Researcher: The target is a SET domain-containing protein: MIAAVTIGKSPKRGRGVFAVKNIKKGTVIEISPVIVLTPEERKAIEKTLLFHYIFEWGDDKKKAAVALGYVSMYNHSYDANCEYEMEFGKKRMTVRAVKDIKEGEELYINYNATPDDTTPVWFDTK

The starting nanobody is: EVQLVESGGGLVQAGGSLRLFCAASGFDLSRYDVAWLRQAPGKRREWVALIDWEGYTDYADSVKDRFTISRDNAKNTVSLQMNSLKPEDTAIYFCARIKLGGITLWGQGTQVTVSS

This is the structural model for those sequences.
């Protein structure tokens, strides 16, 4: 259990992740191991509820990752206060604050989050 | 082969309306969130509208109340109804497939030109 955050009811988007204390910009909130699924395994779960809680994984995005902490529970926003990084080789994800976050505030992940210096979140499609 | 194909763009006078379509092939679009983005000449690509897999919608402030995103899972499509068009809406419009972690597939785009 991560001491700085909790799961709560989001007014617009089901459940969300909320700060239980003030969090400074730059704080690492969570480092989560991921279970990596092959493309075949990813296809096998496509019709299940789990499919909505996976991340595309790998340089070609054909694999999937199931994050074990709270990482899949953050709601997304283009004006977000958090970002995540994927480390394909280490099979883990990190969530970091990119703004100061007040106690009680919901934490959001940016749809366009840029990878740290290890692995890109986005592929250049064109 | 998986792809997204946009259609419905064109030339329209200010105050007019257009409906864009995004058709998916090779995969089930109902299993994904979908966004529309746009890129005007010389500008960065910007977010326009999103519809999640459960039907929740969200919009950029600049298009709120004028644009409506909707999905038709039976036809494997998402559409964008654009009303009260303005010259600043002129752009190439792209649909994008979204999974947790961001955009996973882009369409080729469709041009919308709004003349004054």
């Amino acid at each position: 259990m991560i001491a700085a955050v909790t799961i709560g009811k989001s007014p617009k988007r089901g459940r969300g992740v909320f700060a239980v204390k003030n969090i400074k910009k730059g704080t690492v909130i969570e480092i989560s191991p991921v279970i990596v699924l092959t493309p075949e395994e990813r296809k096998a779960i496509e019709k299940t509820l789990l499919f909505h809680y996976i991340f595309e994984w790998g340089d070609d995005k054909k694999k999937a990752a199931v994050a074990l902490g709270y990482v899949s529970m953050y709601n997304h926003s283009y004006d977000a206060n958090c970002e995540y990084e994927m480390e394909f080789g280490k099979k883990r994800m990190t969530v970091r604050a990119v703004k100061d976050i007040k106690e009680g505030e919901e934490l959001y992940i940016n749809y366009n989050a840029t990878p740290d210096d290890t692995t890109p979140v986005w592929f250049d499609t064109k | 082969e998986v792809q997204l194909v946009e259609s419905g763009g064109g030339l329209v006078q200010a105050g007019g309306s257009l409906r864009l379509f995004c058709a998916a092939s090779g995969f089930d679009l109902s299993r994904y969130d979908v966004a529309w983005l746009r890129q005007a000449p010389g500008k960065r690509r910007e977010w326009v509208a999103l519809i999640d897999w459960e039907g929740y919608t969200d919009y950029a402030d600049s298009v709120k109340d004028r644009f409506t995103i909707s999905r038709d899972n039976a036809k494997n499509t998402v559409s964008l109804q654009m009303n009260s068009l303005k010259p600043e809406d002129t752009a190439i419009y792209f649909c994008a497939r979204i999974k947790l972690g961001g955009i996973t597939l882009w369409g080729q785009g469709t041009q919308v030109t709004v003349s004054s």

Modeller: All structures and outcomes here are computed, and none has been checked by experiment.

Researcher: Numbering sequentially along each chain, the first trial makes the binder swaps Y56L and G101D. Tyr56 in CDR2 rests against target Lys12 and Arg13, and the backbone of Gly101 in CDR3 hydrogen-bonds to target Tyr84. What happens?

Modeller: The pair underperforms in silico. The binder shifts, and Leu56 keeps only Arg13. Asp101 bonds to the backbone of target Glu56 but sits near its negative charge, a likely source of repulsion.

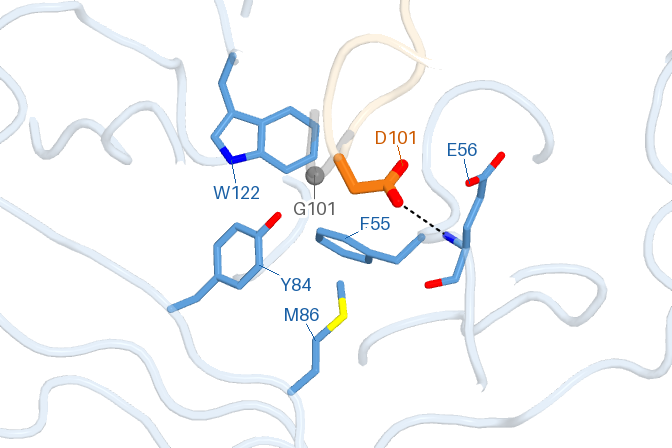
G101D beside target Phe55, Glu56 and Tyr84, with the old side chain gray, the new one orange and target residues blue. Each close-up shows one of several predicted models, with close polar atoms joined by dashes; some don't hold up in repeat predictions, and the text doesn't count them.

Researcher: What about K99R, G101P and T104D in CDR3? Lys99 bonds to the backbone of target Phe51, Gly101 bonds to Tyr84, and Thr104 touches Glu56.

Modeller: The prediction is essentially level, so the starting design stays. Arg99 forms salt bridges with target Glu46 and Glu56, and Pro101 meets Tyr84 and Met86. Like charges may offset this, with Arg99 near target Arg42 and Asp104 near Glu56.

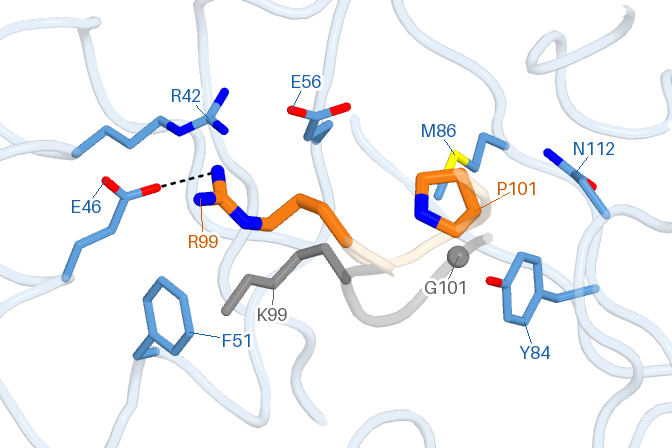
G101P and K99R with target Glu46, Glu56, Tyr84 and Met86.

Researcher: Next come R31H, R97F and I98V. Arg31 in CDR1 bonds to target His52 and the backbones of Glu46 and Thr48. In CDR3, Arg97 pairs with target Glu56 and Ile98 contacts Tyr111.

Modeller: This comes out behind in the prediction. Val98 keeps target Tyr111 and adds His76, but His31 only touches Phe51 and Phe97 finds no lasting partner. Losing both arginines' polar contacts probably hurts.

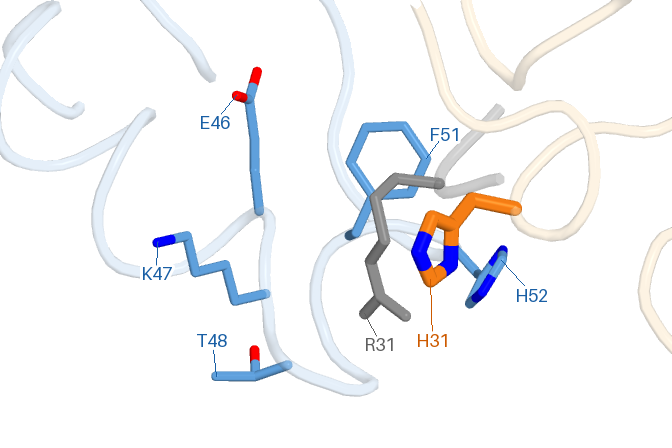
R31H near target Glu46, Thr48, Phe51 and His52.

Researcher: And W53Y, G102Y and I103R? Trp53 in CDR2 lies against target Leu49 and His52. In CDR3, Gly102 only grazes target Tyr84 and Tyr111, and Ile103 brushes Lys61.

Modeller: They are predicted to stabilize the complex, and all three carry forward. With the binder repositioned, Tyr102 contacts target Arg42, Phe51, Ile54, Phe55 and Glu56 and hydrogen-bonds to Glu46. Arg103 gains a backbone hydrogen bond with Glu56, while Tyr53 keeps His52. A broad ring replacing glycine plausibly helps, though no swap is isolated.

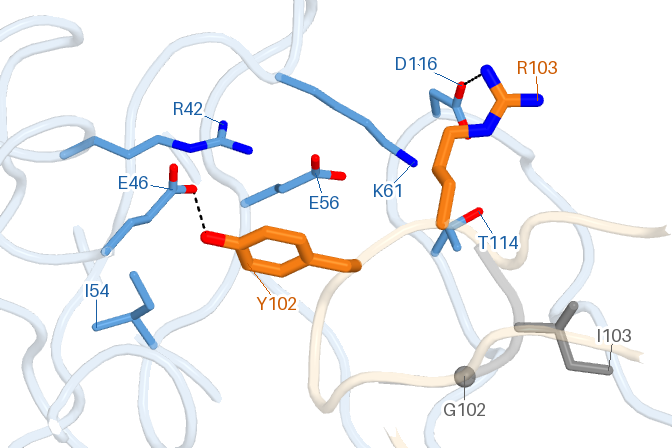
G102Y and I103R with target Arg42, Glu46, Glu56 and Lys61, the old binder overlaid on the new pose.

Researcher: From there, what do I98N, K99D and Y102N do? Ile98 touches target Tyr78 and Tyr111, Lys99 bonds to the backbones of Phe51 and Ile54, and Tyr102 covers the patch around Phe55.

Modeller: The variant falls far behind in the prediction, with no reliable placement. Short polar groups probably cannot replace the two larger side chains' packing, and aspartate cannot donate lysine's hydrogen bonds.

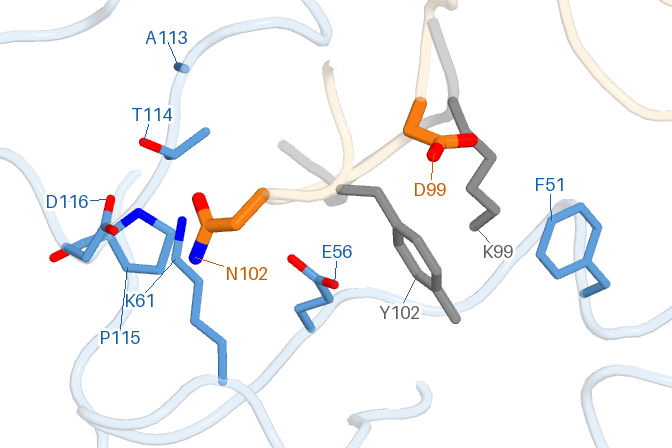
Y102N and K99D near target Phe51, Glu56 and Lys61, overlaid on the earlier design's pose.

Researcher: How about Y32N, G101Y and T104V? Tyr32 in CDR1 leans on target Phe51, Gly101 bonds backbone to backbone with Glu56, and Thr104 bonds to Asn112.

Modeller: They underperform badly in silico, leaving the binding mode uncertain. Tyr101 may crowd a close backbone approach, while the other swaps remove a ring and a hydroxyl.

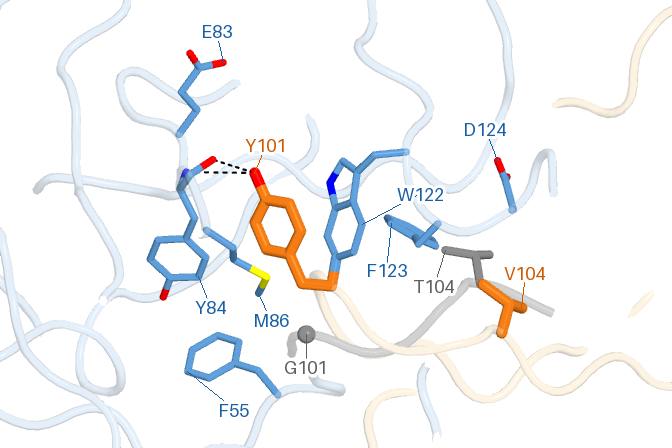
G101Y and T104V with target Phe55, Tyr84 and Trp122.

Researcher: Take R31H, Y56N and I98A. Arg31 bonds to the backbones of target Glu46 and Thr48, Tyr56 meets Lys12 and Arg13, and Ile98 meets Tyr78 and Tyr111.

Modeller: These are predicted to destabilize the complex. Asn56 adds a bond to target Lys12's backbone, but His31 loses both hydrogen bonds and Ala98 loses Tyr78. Histidine may lack arginine's reach.

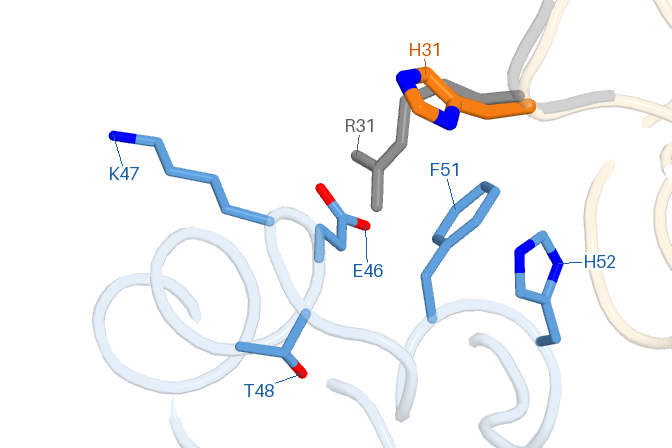
R31H with target Glu46, Thr48 and Phe51.

Researcher: What of L100V and Y102F? Leu100 in CDR3 touches target Tyr53, Phe55, Ser72 and Tyr111, and Tyr102's hydroxyl is available to bond with Glu46.

Modeller: The best design so far outperforms this variant in silico. Val100 settles among target Phe55, His76, Tyr84 and Tyr111. Phe102 keeps the ring contacts but loses the Glu46 bond, which may explain part of the drop.

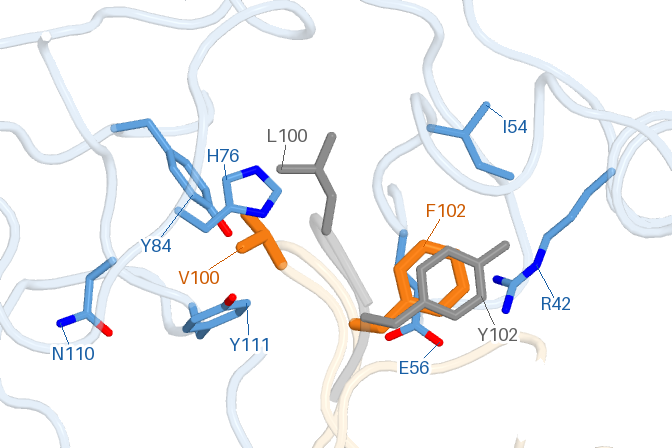
Y102F and L100V with target Arg42, Glu56, His76 and Tyr111.

Researcher: Then Y56N, K99Y and R103F? Tyr56 lies along target Lys12 and Arg13, Lys99 bonds to the Phe51 and Ile54 backbones, and Arg103 contacts Glu56 and Lys61.

Modeller: The complex is predicted to be strongly destabilized, and no dependable arrangement emerges. Removing two positive charges near target Glu46 and Glu56 could be responsible.

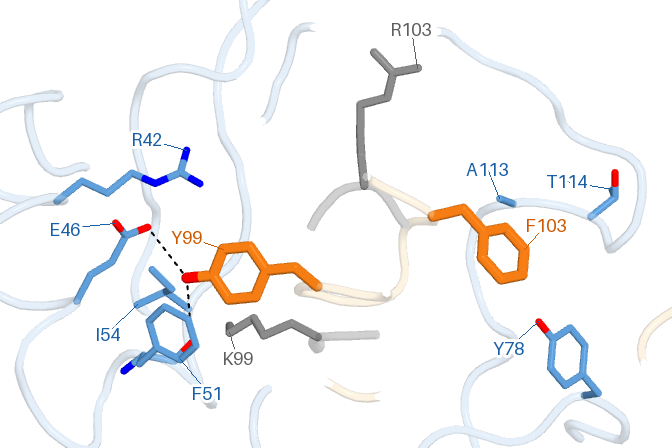
K99Y and R103F with target Glu46, Phe51 and Ile54.

Researcher: What follows from D33N and K99V? Asp33 in CDR1 forms a salt bridge with target Arg13, and Lys99 has its two bonds to the target backbone.

Modeller: They come out far behind in the prediction. Asn33 merely skims target Tyr111, and Val99 retains only a contact with Phe51. Binder Asp58 takes over the Arg13 bridge, so the missing lysine bonds may be the larger loss.

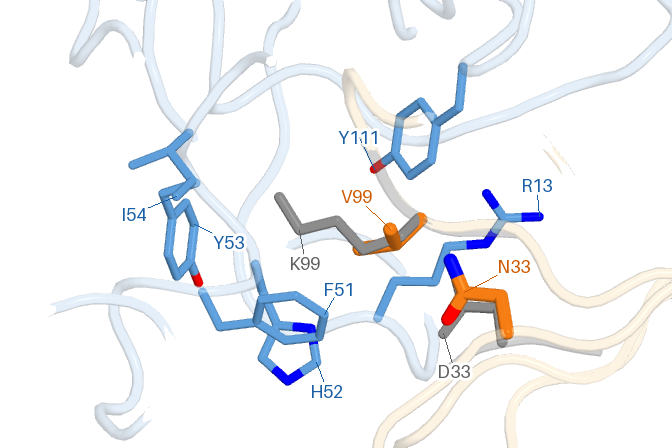
K99V and D33N with target Arg13, Phe51, Ile54 and Tyr111.

Researcher: And Y56N with L100P? Tyr56 contacts target Lys12 and Arg13, while Leu100 contacts Tyr53, Phe55, Ser72 and Tyr111.

Modeller: This pair comes out ahead in the prediction and joins the best design so far. Asn56 bonds to target Lys12's backbone, and Pro100 nestles against His76 and Tyr111. As the binder moves, its Leu50 reaches target Tyr78 and Tyr111, and its Gly101 regains Tyr84. Proline may hold CDR3 in a useful shape. Y56N also appears in two losing trials, so its own share is unclear.

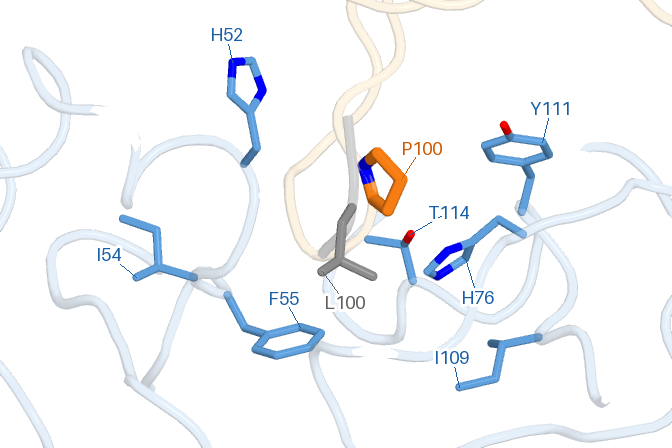
L100P with target Phe55, His76 and Tyr111.

Researcher: On that design, what about D33N and Y53L? Asp33 now hydrogen-bonds to target Tyr111, and binder Tyr53 rests against target His52.

Modeller: They underperform in silico. Leu53 still touches His52, but Asn33 loses the bond. A charged carboxylate is probably the better acceptor for the tyrosine hydroxyl, though losing the binder's ring could matter too.

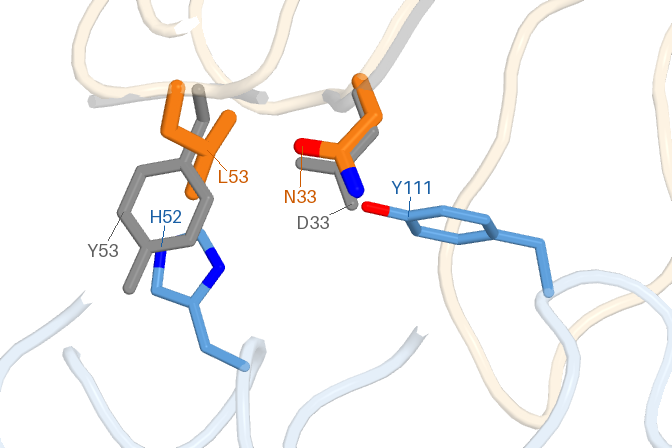
Y53L and D33N with target His52 and Tyr111.

Researcher: Consider N56D, D58E and Y102F. Asn56 bonds to target Lys12's backbone, Asp58 in CDR2 grazes Ser77, and Tyr102 bonds to Glu46.

Modeller: The prediction puts them behind. Glu58 gains a salt bridge to target Lys12 and a bond to Ser77, yet Asp56 and Phe102 each lose a hydrogen bond. Those two donors apparently matter more than the new contacts.

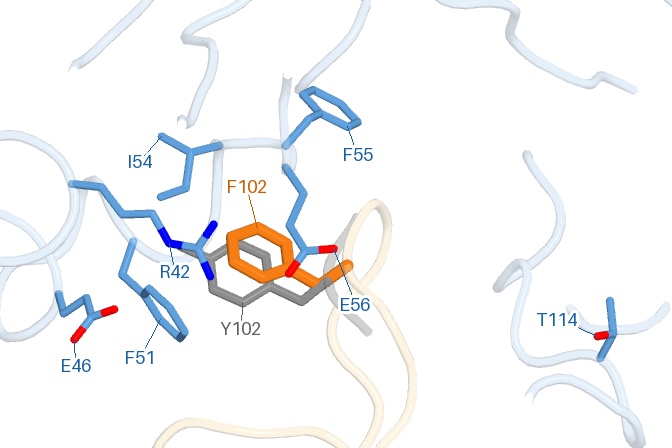
Y102F with target Glu46, Phe51, Ile54 and Phe55.

Researcher: How do Y32D, I98S and R103F fare? Tyr32 touches target Phe51, Ile98 touches Tyr111, and Arg103 now forms a salt bridge with Glu56.

Modeller: They underperform by a wide margin in silico, and the binder cannot be placed with confidence. Giving up two hydrophobic contacts and a charge pair together is the likely cause.

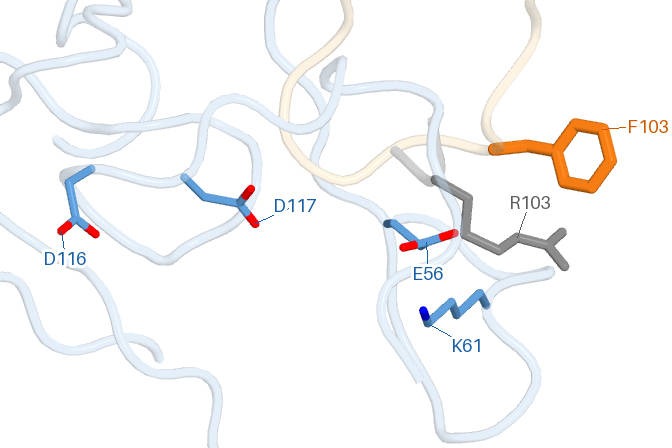
R103F near target Glu56, Lys61, Asp116 and Asp117.

Researcher: What about R31N, A35R and P100E? Arg31 bonds to the target's Glu46 and Thr48 backbones, Ala35 in CDR1 sits against Tyr78, and Pro100 meets His76 and Tyr111.

Modeller: The prediction is for severe destabilization, without a trustworthy complex. Arg35 and Glu100 put charges against aromatic surfaces, probably at a cost in lost hydration, and Asn31 may be too short.

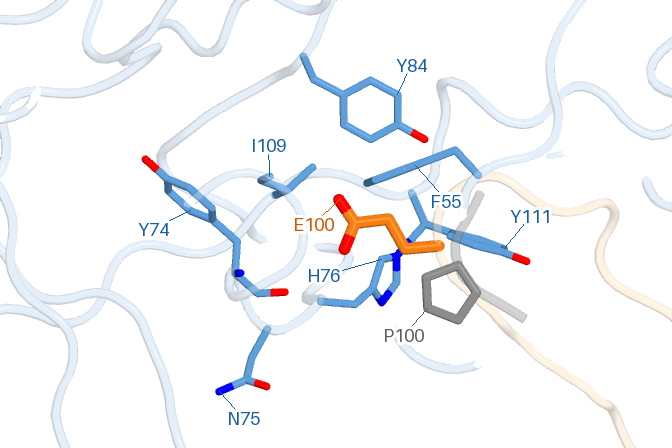
P100E with target Phe55, His76 and Tyr111.

Researcher: And R31V, D33A and K99S? Arg31 and Lys99 each bond to the target backbone, and Asp33 bonds to target Tyr111.

Modeller: These land far behind in the prediction, with no convincing binding geometry. Valine and alanine side chains cannot hydrogen-bond, and serine likely cannot reach lysine's partners.

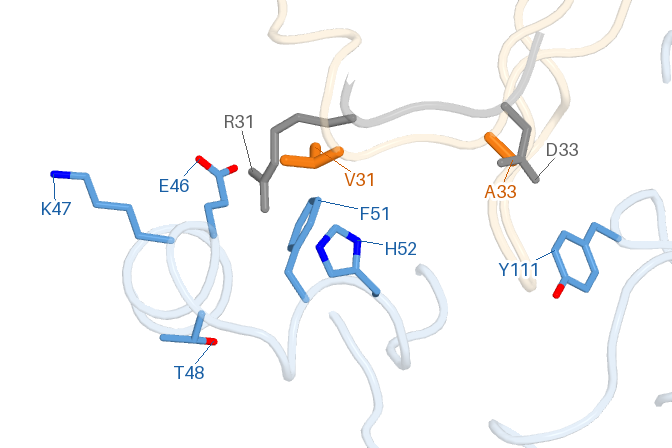
R31V and D33A with target Glu46, Thr48 and Tyr111.

Researcher: What do N56T and Y102Q give? Asn56 bonds to target Lys12's backbone, and Tyr102 spans Arg42, Glu46, Phe51 and Ile54 through Glu56.

Modeller: They are predicted to destabilize the complex. Thr56 scarcely reaches target Lys12, and Gln102 keeps only Glu56. A flexible amide seems a poor substitute for the ring's broad face.

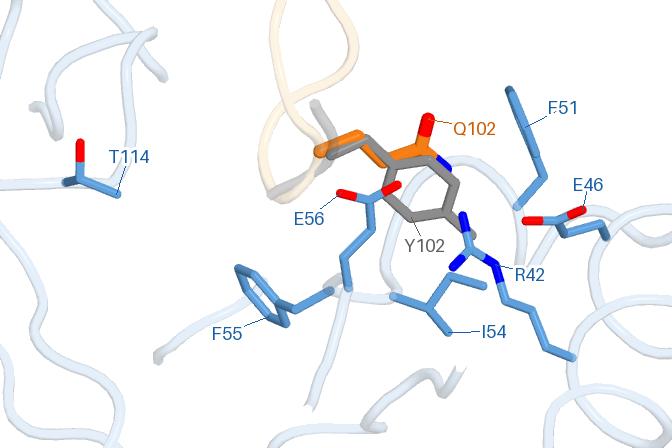
Y102Q with target Arg42, Glu46, Phe51 and Glu56.

Researcher: How about A35I, K99Y and Y102H? Ala35 touches target Tyr78, Lys99 bonds to the Phe51 and Ile54 backbones, and Tyr102 bonds to Glu46.

Modeller: The variant underperforms heavily in silico, and its position remains unresolved. Bulk at 35 and 99 may crowd the interface, while histidine offers less reach than tyrosine.

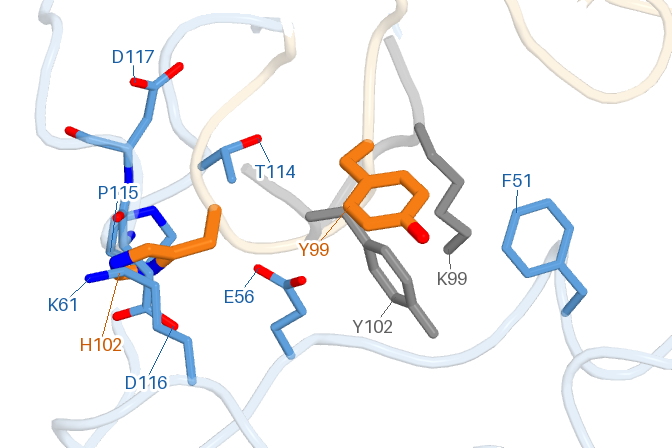
Y102H and K99Y near target Phe51, Glu56 and Lys61, overlaid on the earlier design's pose.

Researcher: Which design is best overall?

Modeller: The one carrying W53Y, Y56N, L100P, G102Y and I103R. It far outperforms the start in silico, with a confidently predicted interface: EVQLVESGGGLVQAGGSLRLFCAASGFDLSRYDVAWLRQAPGKRREWVALIDYEGNTDYADSVKDRFTISRDNAKNTVSLQMNSLKPEDTAIYFCARIKPGYRTLWGQGTQVTVSS

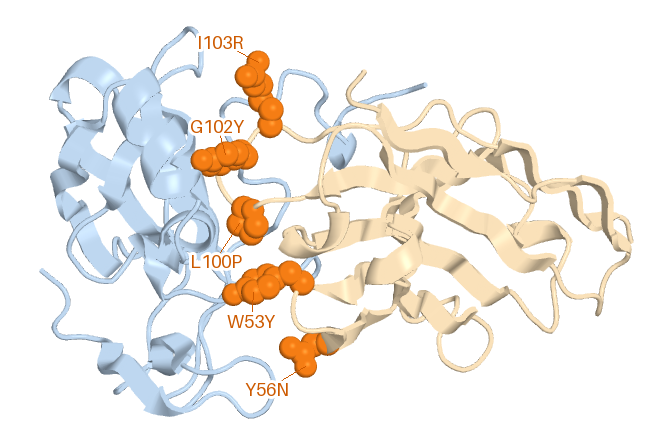
The whole final complex, target pale blue and binder pale orange, with side chains that differ from the start as orange spheres.

Researcher: What does this target want from a binder?

Modeller: The predictions favor an interface centered on CDR3, although the swaps come in groups and individual roles are inferred. Binder position 102 suits tyrosine, whose ring covers target Phe51, Ile54 and Phe55 while its hydroxyl reaches Glu46. Positions 31 and 99 suit long, positive donors that reach the target backbone, and Arg103 complements target Glu56.

Around target Tyr78, His76 and Tyr111, the favored binder residues are nonpolar: Ala35, Leu50, Ile98 and Pro100, with Asp33 supplying a hydrogen bond to Tyr111. Binder Gly101 allows close backbone contact, Tyr32 rests on target Phe51, and Asn56 reaches target Lys12's backbone.

The predictions argue against removing the positive charge at binder position 99, shortening Arg31, replacing Tyr102, adding bulk or charge at 35, and placing acidic side chains beside target Glu56.